Changing an antibody against DNA polymerase III subunit epsilon

The target is the epsilon subunit of DNA polymerase III from Deinococcus, or possibly one domain of it. The site is a patch of helices and loops, approached by an antibody Fv.

Target sequence: MIEIPKTFEEQAAQRMTLYADALHTHGVLPGAPLAFVGVLTTGLPGEIIELALITPGAEHVWRAQPLGPIEGGAYRRHGLTALDLASEPPFTQVYPQVLEALQSAGPVTLIAWAGRFITAAVAASLPLGTPPLTPLDLQAIVDEQDRTLNPYARYLPSLPGMGYTVKTPQIDPASALSHARALQAVTAALLERRPTRTVPPRW

Starting antibody: VH: QVQLQQWGAGLLKPSETLSLTCAVYGVSINPLFLYWIRQPPGKGLEWIGEITRFRSTNYNPSLKSRVTISVDTSKNQFSLKLSSVTAADTAVYYCARADLYLTFGKEELSIIWGQGTMVTVSS VL: DIQMTQSPSSLSASVGDRVTITCRASQSVNDELNWYQQKPGKAPKLLIYAASSLASGVPSRFSGSGSGTDFTLTISSLQPEDFATYYCQQYDSLPLTFGQGTKLEIK

Predicted complex (target, then binder):
């Protein structure tokens, strides 16, 4: 189980098995009904200004007018200003539609890349006591496998994360839907146990 | 490969309007930011302003009342207008485009500059 | 406006030398800082973004460090083609601002 692979391809295959098995442990199986969420925010996390949800039958995108300012760093990542969002509804009006879209999709497992970040951004955008959004955090699952099943991962720089095994799609930083679509593609690759890198990344 | 090529009148009289155009060539994702920057002869760089893919603009406060940046998406071009020029506006003017290539686990910023246009405002 | 102050304003060094250029911001810019190289008669070229990330196609002898207000560009082994003027630039806050530049001359 813990033999060190000799080639990059063998290492990629071993890591794909680790990630796929971890997804299976969380109830994410091939053919499972899945949903994917991506967001743009005013900060780290700040408030949600765009949310995309991909369900088995539909893709949804909502924009929201934030209550607070958009931080300079967030602006540099997505290019949206308060003026761009001035005619959009507040997130308090958007969030019930997000929940309705999830409910209408039936029993799905909601996946996010940084699920804790999204949970925090939703909480920051809403009054206290509003039901939270708690997606499965794929980044945390991947990071845990890198540390848990390979005790050298913490002390050896030669075993990088998912980027060494899967060529992740390019994401449009100004599109929450692009984030969600990239997440859907990576999740599909992990569930199919198909490494998409055959050589180490060069950048 | 993305390339920027810029043009416009290089010699102006005081009080005229500087007008420069920058064309974007190559296959690319919509740019996050389009910039104009200038450099007086023998001096440092000054940011003039920016326009986003969403048509939002920000201008250097020192120039704000005189600056207009606009985009013609049908021609894949953007432009600078600077009104009421003086000798202090003599500089090389650059257009630039900033793209953020994002993947899970990596960000890469790319900034591509035009070749520059020398603009001289006569006395 | 955030003032960016570079030091030194000029320096001379020999091929193979380790060269260090500093940039100080008048207030925190977090890690939102670029380094550019500009050769005479040419447009600037991005070297470093996010204080320490190497831009595509830039030789590994270039590196950046720092956060907040104090930043450093290092050239680990100076090459003849590194003769140029170097600028830092913050992108944390509007207006975007550049340092005054550092002219690097090869002995």
């Amino acid at each position: 189980m813990i033999e060190i692979p000799k080639t990059f391809e063998e290492q990629a295959a071993q890591r794909m098995t680790l990630y796929a098995d971890a997804l299976h442990t969380h109830g994410v199986l091939p053919g499972a009904p899945l949903a994917f969420v991506g967001v743009l925010t005013t900060g780290l996390p700040g408030e949600i200004i765009e949310l995309a949800l991909i369900t088995p039958g539909a893709e949804h995108v909502w924009r929201a007018q934030p209550l607070g300012p958009i931080e300079g760093g967030a602006y540099r990542r997505h290019g949206l200003t308060a003026l761009d969002l001035a005619s959009e509804p507040p997130f308090t009006q958007v969030y019930p539609q997000v929940l309705e879209a999830l409910q209408s999709a039936g029993p799905v497992t909601l996946i996010a890349w940084a699920g804790r970040f999204i949970t925090a951004a939703v909480a920051a955008s809403l009054p206290l006591g509003t039901p939270p959004l708690t997606p499965l955090d794929l980044q945390a699952i991947v990071d845990e496998q890198d540390r848990t099943l390979n005790p050298y991962a913490r002390y050896l720089p030669s075993l990088p994360g998912m980027g060494y095994t899967v060529k992740t799609p390019q994401i449009d930083p100004a599109s929450a839907l692009s984030h969600a679509r990239a997440l859907q593609a990576v999740t599909a690759a992990l569930l199919e146990r198909r490494p998409t890198r055959t050589v180490p990344p060069r950048w | 490969q993305v390339q920027l090529q810029q043009w416009g009148a290089g010699l102006l009289k005081p009080s005229e309007t500087l007008s420069l155009t920058c064309a974007v060539y190559g296959v690319s994702i919509n740019p996050l930011f389009l910039y104009w920057i200038r450099q007086p002869p023998g001096k440092g760089l000054e940011w003039i302003g920016e326009i986003t893919r969403f048509r939002s603009t920000n201008y250097n406060p020192s120039l704000k009342s005189r600056v207009t940046i606009s985009v013609d998406t049908s021609k894949n071009q953007f432009s600078l207008k600077l009104s009421s020029v003086t000798a202090a506006d003599t500089a090389v003017y650059y257009c630039a485009r900033a793209d953020l290539y994002l993947t899970f686990g990596k960000e890469e910023l790319s900034i591509i500059w035009g070749q520059g246009t020398m603009v001289t405002v006569s006395s | 406006d955030i003032q960016m102050t570079q030091s030194p304003s000029s320096l001379s060094a020999s091929v193979g030398d380790r060269v260090t250029i500093t940039c100080r911001a008048s207030q925190s810019v977090n890690d939102e800082l670029n380094w550019y190289q500009q050769k005479p008669g040419k447009a600037p070229k991005l070297l470093i973004y996010a204080a320490s990330s190497l831009a595509s196609g830039v030789p590994s002898r270039f590196s950046g460090s720092g956060s907040g207000t104090d930043f450093t560009l290092t050239i680990s082994s100076l090459q003849p083609e590194d003769f140029a003027t170097y600028y830092c630039q913050q992108y944390d806050s509007l207006p975007l601002t550049f340092g005054q530049g550092t002219k690097l001359e090869i002995k």

All structures and outcomes here are unverified predictions from a structural model, not measurements. Numbering is sequential along each chain. Antibody residues are marked VH or VL, and unmarked residues belong to the target.

At the start, CDR-H1, CDR-H2 and CDR-L3 gather around Y75 and R76, while CDR-H3 runs along the loop from T168 to P173. Each design is made from, and compared with, the parent sequence, meaning the best one so far.

The first design combines VH F54L and VL L94P. VH F54, in CDR-H2, rests on G79, L80 and A174, and VL L94, in CDR-L3, grazes R76. In a word, the prediction is worse, and by a wide margin. The model finds no reliable pose. Leucine may cover the flat patch less well than a ring, or proline may distort CDR-L3.

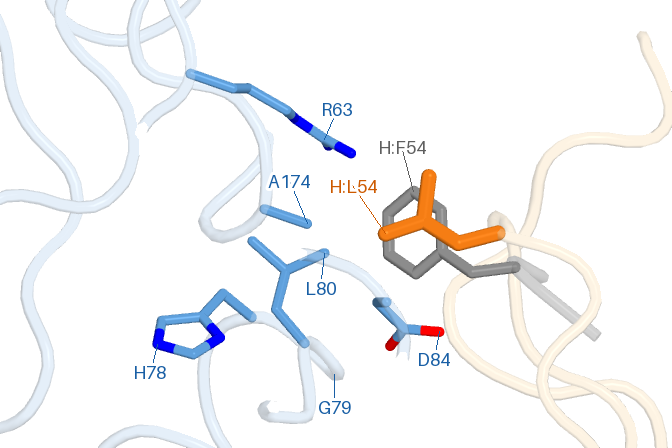
VH F54L near G79, L80 and A174, with the old side chain gray, the new one orange and target residues blue. The close-ups each come from a single predicted structure, whose polar contacts are dashed; the text counts only contacts that most of the models share.

The next design is VH F104Y. This CDR-H3 phenylalanine sits in a largely hydrophobic pocket formed by W113, T168, I171, A182, L183 and V186. The variant is predicted to lose much of its affinity. The tyrosine lies outside the pocket, against G163, Y164, P200 and P201, with a backbone hydrogen bond to P160. Elsewhere, VH L102 picks up P160, but VH F54 loses A174 and VL L96 loses R76. The pocket probably cannot accommodate the hydroxyl, and the displaced ring seems to disturb the wider interface.

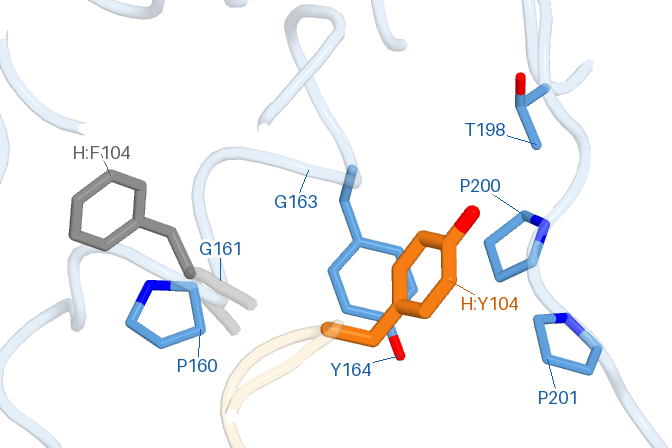
VH F104Y near P160, G163 and Y164, with the parent overlaid on the new pose.

VH L32T changes a CDR-H1 leucine that packs against R77 and H78. It likely makes the antibody a far looser binder than the parent sequence. No convincing pose emerges. Threonine is shorter and more polar, and may fail to reach the arginine's hydrocarbon stem and the histidine ring.

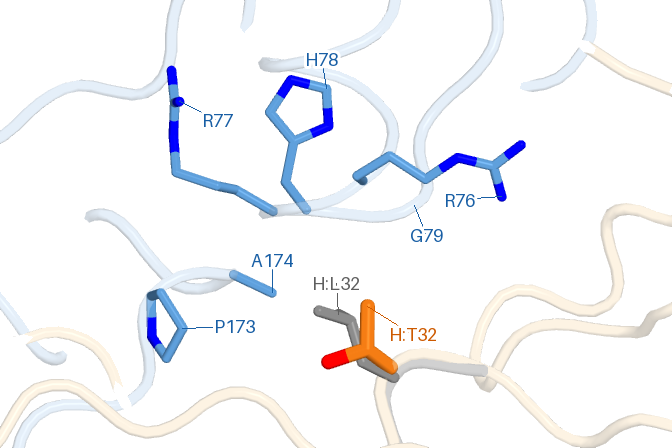
VH L32T beside R77, H78 and P173.

Next come VH R53I and VH Y101R. VH R53, in CDR-H2, forms a salt bridge with D172, and VH Y101, in CDR-H3, lies against Q170. The predicted interface is much poorer than the parent's. The model cannot place the antibody with confidence. Isoleucine cannot pair with an aspartate, though losing the ring on Q170 could also matter.

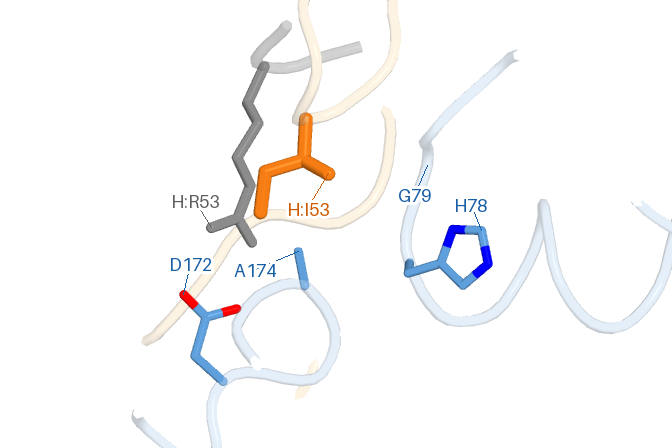
VH R53I near D172 and A174, with the variant overlaid on the parent's pose.

Another design pairs VH I29L with VH R53T. VH I29, in CDR-H1, has no lasting target contact, while VH R53 supplies the bridge to D172. Given these changes, the variant is expected to fall far short of the parent sequence in binding. Again the pose is uncertain. The missing positive charge is a plausible cause, but the leucine might also alter the shape of CDR-H1.

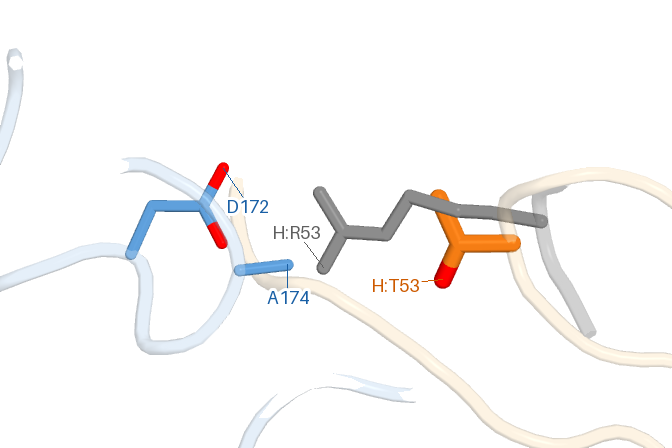
VH R53T near D172 and A174, with the variant overlaid on the parent's pose.

VH F104A and VL Y91S replace two rings, one in the W113 pocket and one in CDR-L3 that leans on R76. The model's guess is that they leave binding about unchanged, so the parent sequence stays. The alanine moves to G163 and Y164, hydrogen bonding to the latter through backbone. The serine still touches R76 and adds a backbone hydrogen bond with it. VH L102 gains P160, VH T103 gains Q170 and VL E32 gains G73, while VH F54 loses A174. These gains may offset the vacated pocket, or one change may mask the cost of the other.

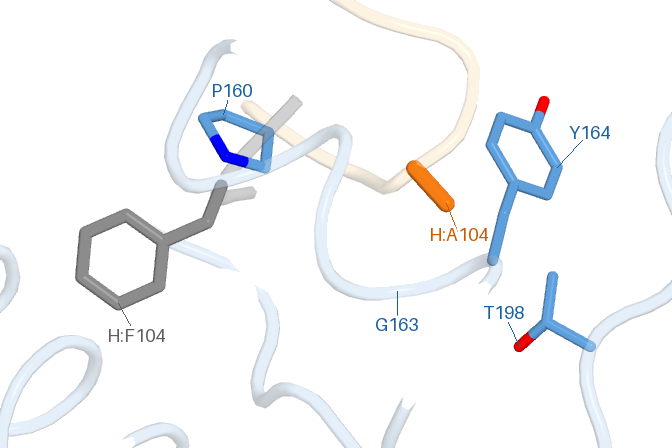
VH F104A near G163 and Y164, with the parent overlaid on the new pose.

VH R53L and VH Y101L put leucines in place of the partners of D172 and Q170. The prediction, in short, is much worse. No dependable pose is found. All three replacements of VH R53 remove its charge and fare badly, which suggests that the salt bridge matters, although none is tested alone.

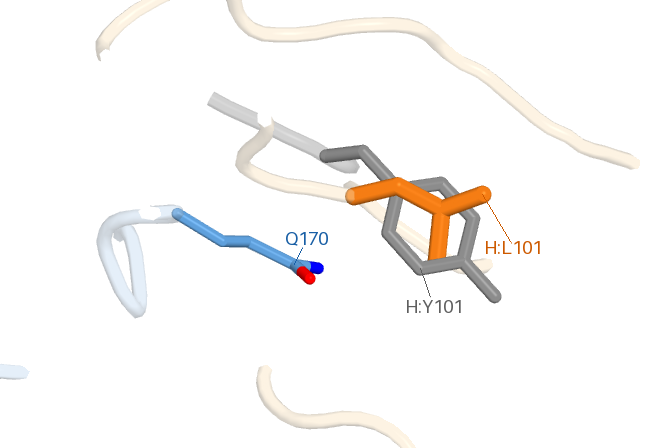
VH Y101L beside Q170, with the variant overlaid on the parent's pose.

The following design has VH L102Y and VH E107K, both in CDR-H3. VH L102 packs against I171 and P173 and makes a backbone-to-backbone hydrogen bond with I171, while VH E107 forms a salt bridge with R77. This variant is predicted to suffer a large loss of affinity. Its placement is unresolved. Lysine would repel R77, and tyrosine may be too bulky to let the two backbones meet.

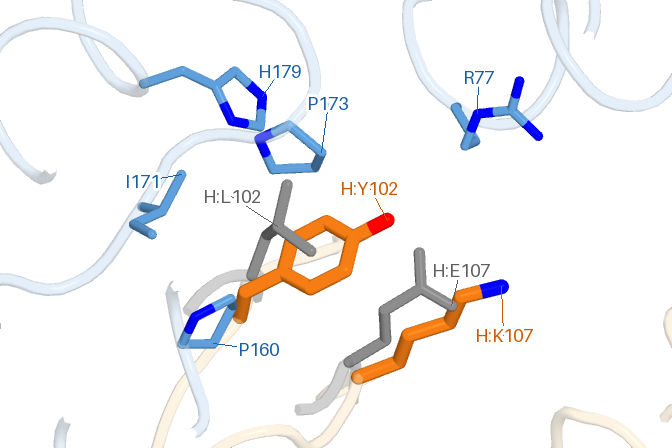
VH L102Y and VH E107K near R77, I171 and P173.

VH A98Q lengthens a residue at the base of CDR-H3 that has no steady contact with the target. It likely makes the antibody a tighter binder, and this design becomes the parent sequence. The glutamine only brushes R76. Around it, VH F33 gains G79 and VL E32 hydrogen bonds to the backbone of G73, while VH S56 loses its hydrogen bond to T81. The benefit may be indirect, with the longer side chain filling space and adjusting how the loops sit.

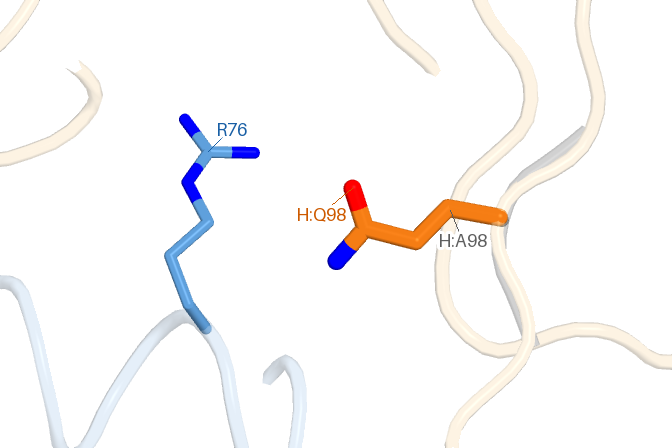
VH A98Q beside R76.

Next are VH F104W and VH E108N. In the new parent, VH F104 occupies its pocket and makes a backbone hydrogen bond with T168, whereas VH E108, further along CDR-H3, has no regular partner. The modelled interface is worse than the parent's. The tryptophan lies on Y164, and the asparagine just reaches W203. Tryptophan is probably too large for the pocket, which only phenylalanine occupies among the residues tried, but the second change may share the cost.

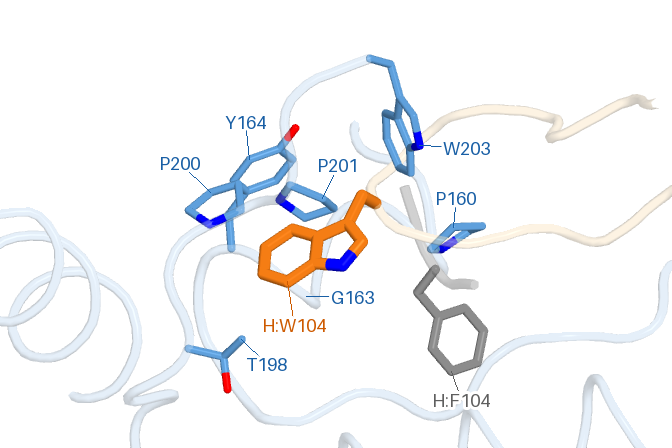
VH F104W near Y164 and P200, with the parent overlaid on the new pose.

VH K106E and VL Y91T change a CDR-H3 lysine that rests on W203 and the tyrosine against R76. With both, the variant is expected to surpass the parent sequence in binding, and it takes over as parent. The glutamate holds no steady contact, the threonine still packs against R76, and VL E32 loses its hydrogen bond to G73. These contacts do not explain the gain. A negative charge may suit the nearby R202, or a smaller side chain may give R76 room, but neither change is isolated.

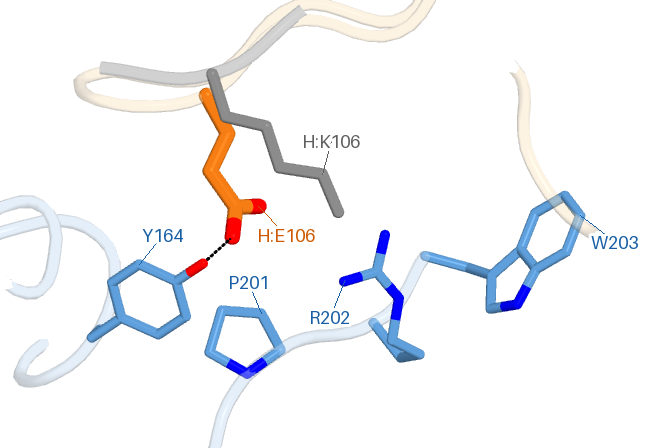
VH K106E near P201, R202 and W203.

VL L96F alters another CDR-L3 residue that packs against R76. The model suggests that it weakens binding. The phenylalanine keeps that contact, and VH Q98 even gains a hydrogen bond to R76. The ring may crowd an already enclosed arginine, though the contacts give no clear cause.

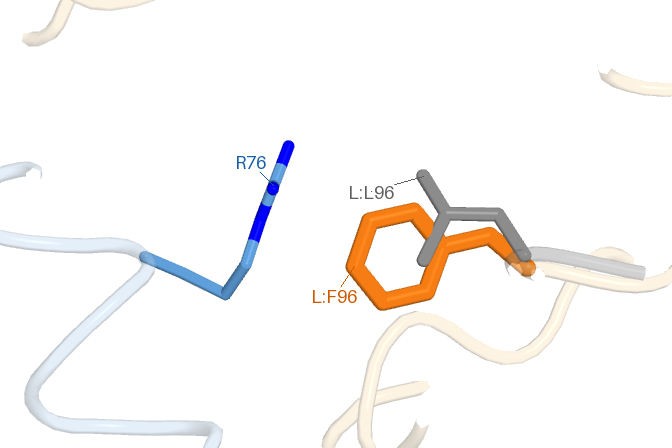
VL L96F beside R76.

VH E108Y replaces a glutamate that now lightly touches R202. The prediction in a word is neutral, and the parent sequence is kept. The tyrosine finds no lasting partner, so this position probably contributes little to the interface.

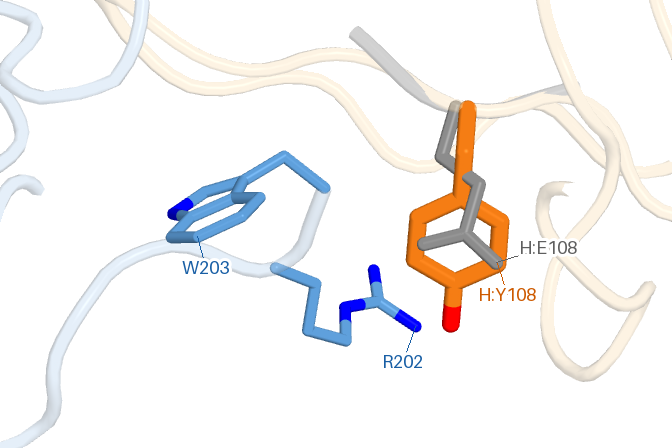
VH E108Y near R202 and W203.

Another design joins VH F33P and VH F54L. VH F33, in CDR-H1, covers Y75, R76 and G79, and VH F54 covers G79, L80 and A174. The variant is predicted to lose a great deal of affinity. No trustworthy pose remains. Two rings leave neighboring patches, and proline may also bend CDR-H1. Both designs containing VH F54L do poorly, but each also introduces a proline, so the leucine's own effect is unknown.

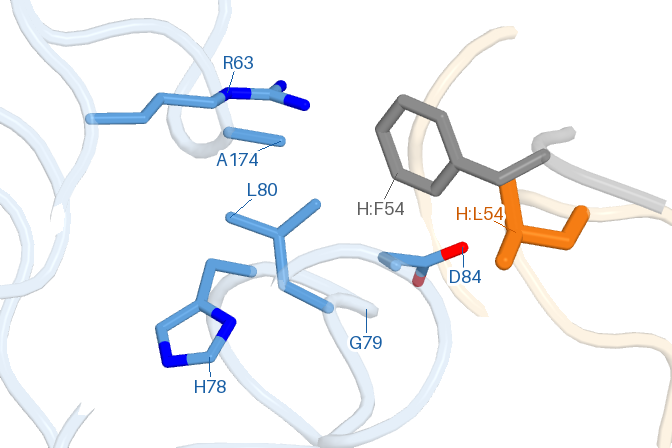
VH F54L near G79, L80 and A174.

VH S56P and VH T103R change a CDR-H2 serine that hydrogen bonds to D84 and a CDR-H3 threonine that skims T168 through I171. Together they likely make a much looser binder. The model settles on no clear pose. Proline lacks the hydroxyl that suits D84, and arginine may be too long to fit beside the target's loop.

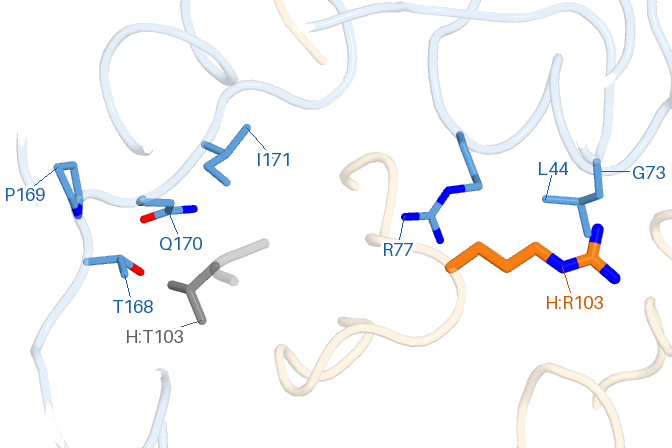
VH T103R near T168, P169, Q170 and I171, with the variant overlaid on the parent's pose.

The next design carries VH R55G and VH G105L. VH R55, in CDR-H2, makes no steady contact, and VH G105, in CDR-H3, only just meets W113. The predicted interface is better than the parent's, and both changes are kept. The glycine also stays clear of the target, but the leucine packs against W113, M162 and T168, and VH T103 now packs against T168. Extra hydrophobic contact beside the pocket is the likeliest reason, although the glycine could help by relaxing CDR-H2.

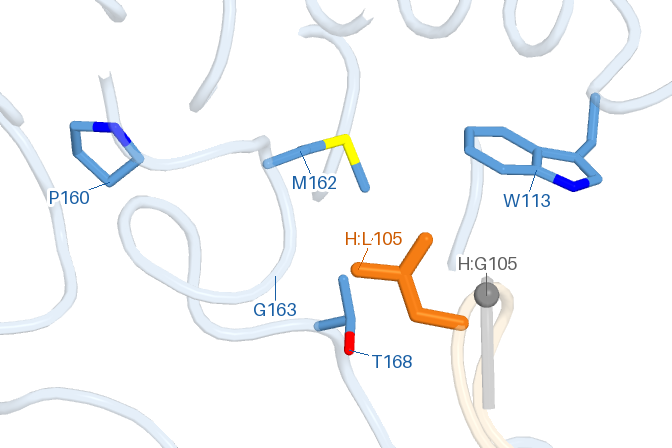
VH G105L against W113, M162 and T168.

This design is the best overall. It carries VH R55G, VH A98Q, VH G105L, VH K106E and VL Y91T, has a confidently modelled interface, and is predicted to bind far better than the starting antibody.

Final antibody: VH: QVQLQQWGAGLLKPSETLSLTCAVYGVSINPLFLYWIRQPPGKGLEWIGEITRFGSTNYNPSLKSRVTISVDTSKNQFSLKLSSVTAADTAVYYCARQDLYLTFLEEELSIIWGQGTMVTVSS VL: DIQMTQSPSSLSASVGDRVTITCRASQSVNDELNWYQQKPGKAPKLLIYAASSLASGVPSRFSGSGSGTDFTLTISSLQPEDFATYYCQQTDSLPLTFGQGTKLEIK

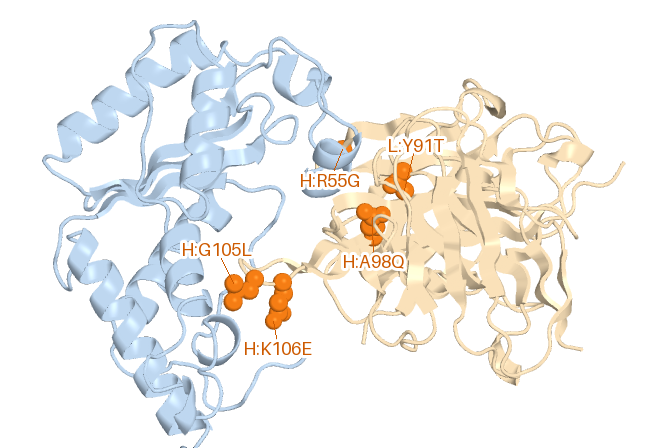
The final complex, with the target pale blue, the antibody pale orange and the changed side chains as orange spheres.

On this target, the predictions favor hydrophobic side chains around W113: phenylalanine at VH 104 in the pocket, and leucine at VH 105 reaching M162. They favor leucine at VH 32 against H78 and at VH 102 along I171 and P173, and, less certainly, rings at VH 33 and VH 54 around G79. Complementary charges are retained, with VH R53 facing D172, VH E107 facing R77 and VH E50 facing R76. The untested VH Y35 and VH N58 hydrogen bond to R76 and Y75, and VH S56 does the same with D84. Near R76, the favored combination is glutamine at VH 98, threonine at VL 91 and leucine at VL 96.

The predictions disfavor a larger ring at VH 104, a ring at VL 96 and a short polar residue at VH 32. On the weaker evidence of paired changes, they also argue against breaking the salt bridges, adding bulk at VH 102 or VH 103, and putting proline into the contacting loops.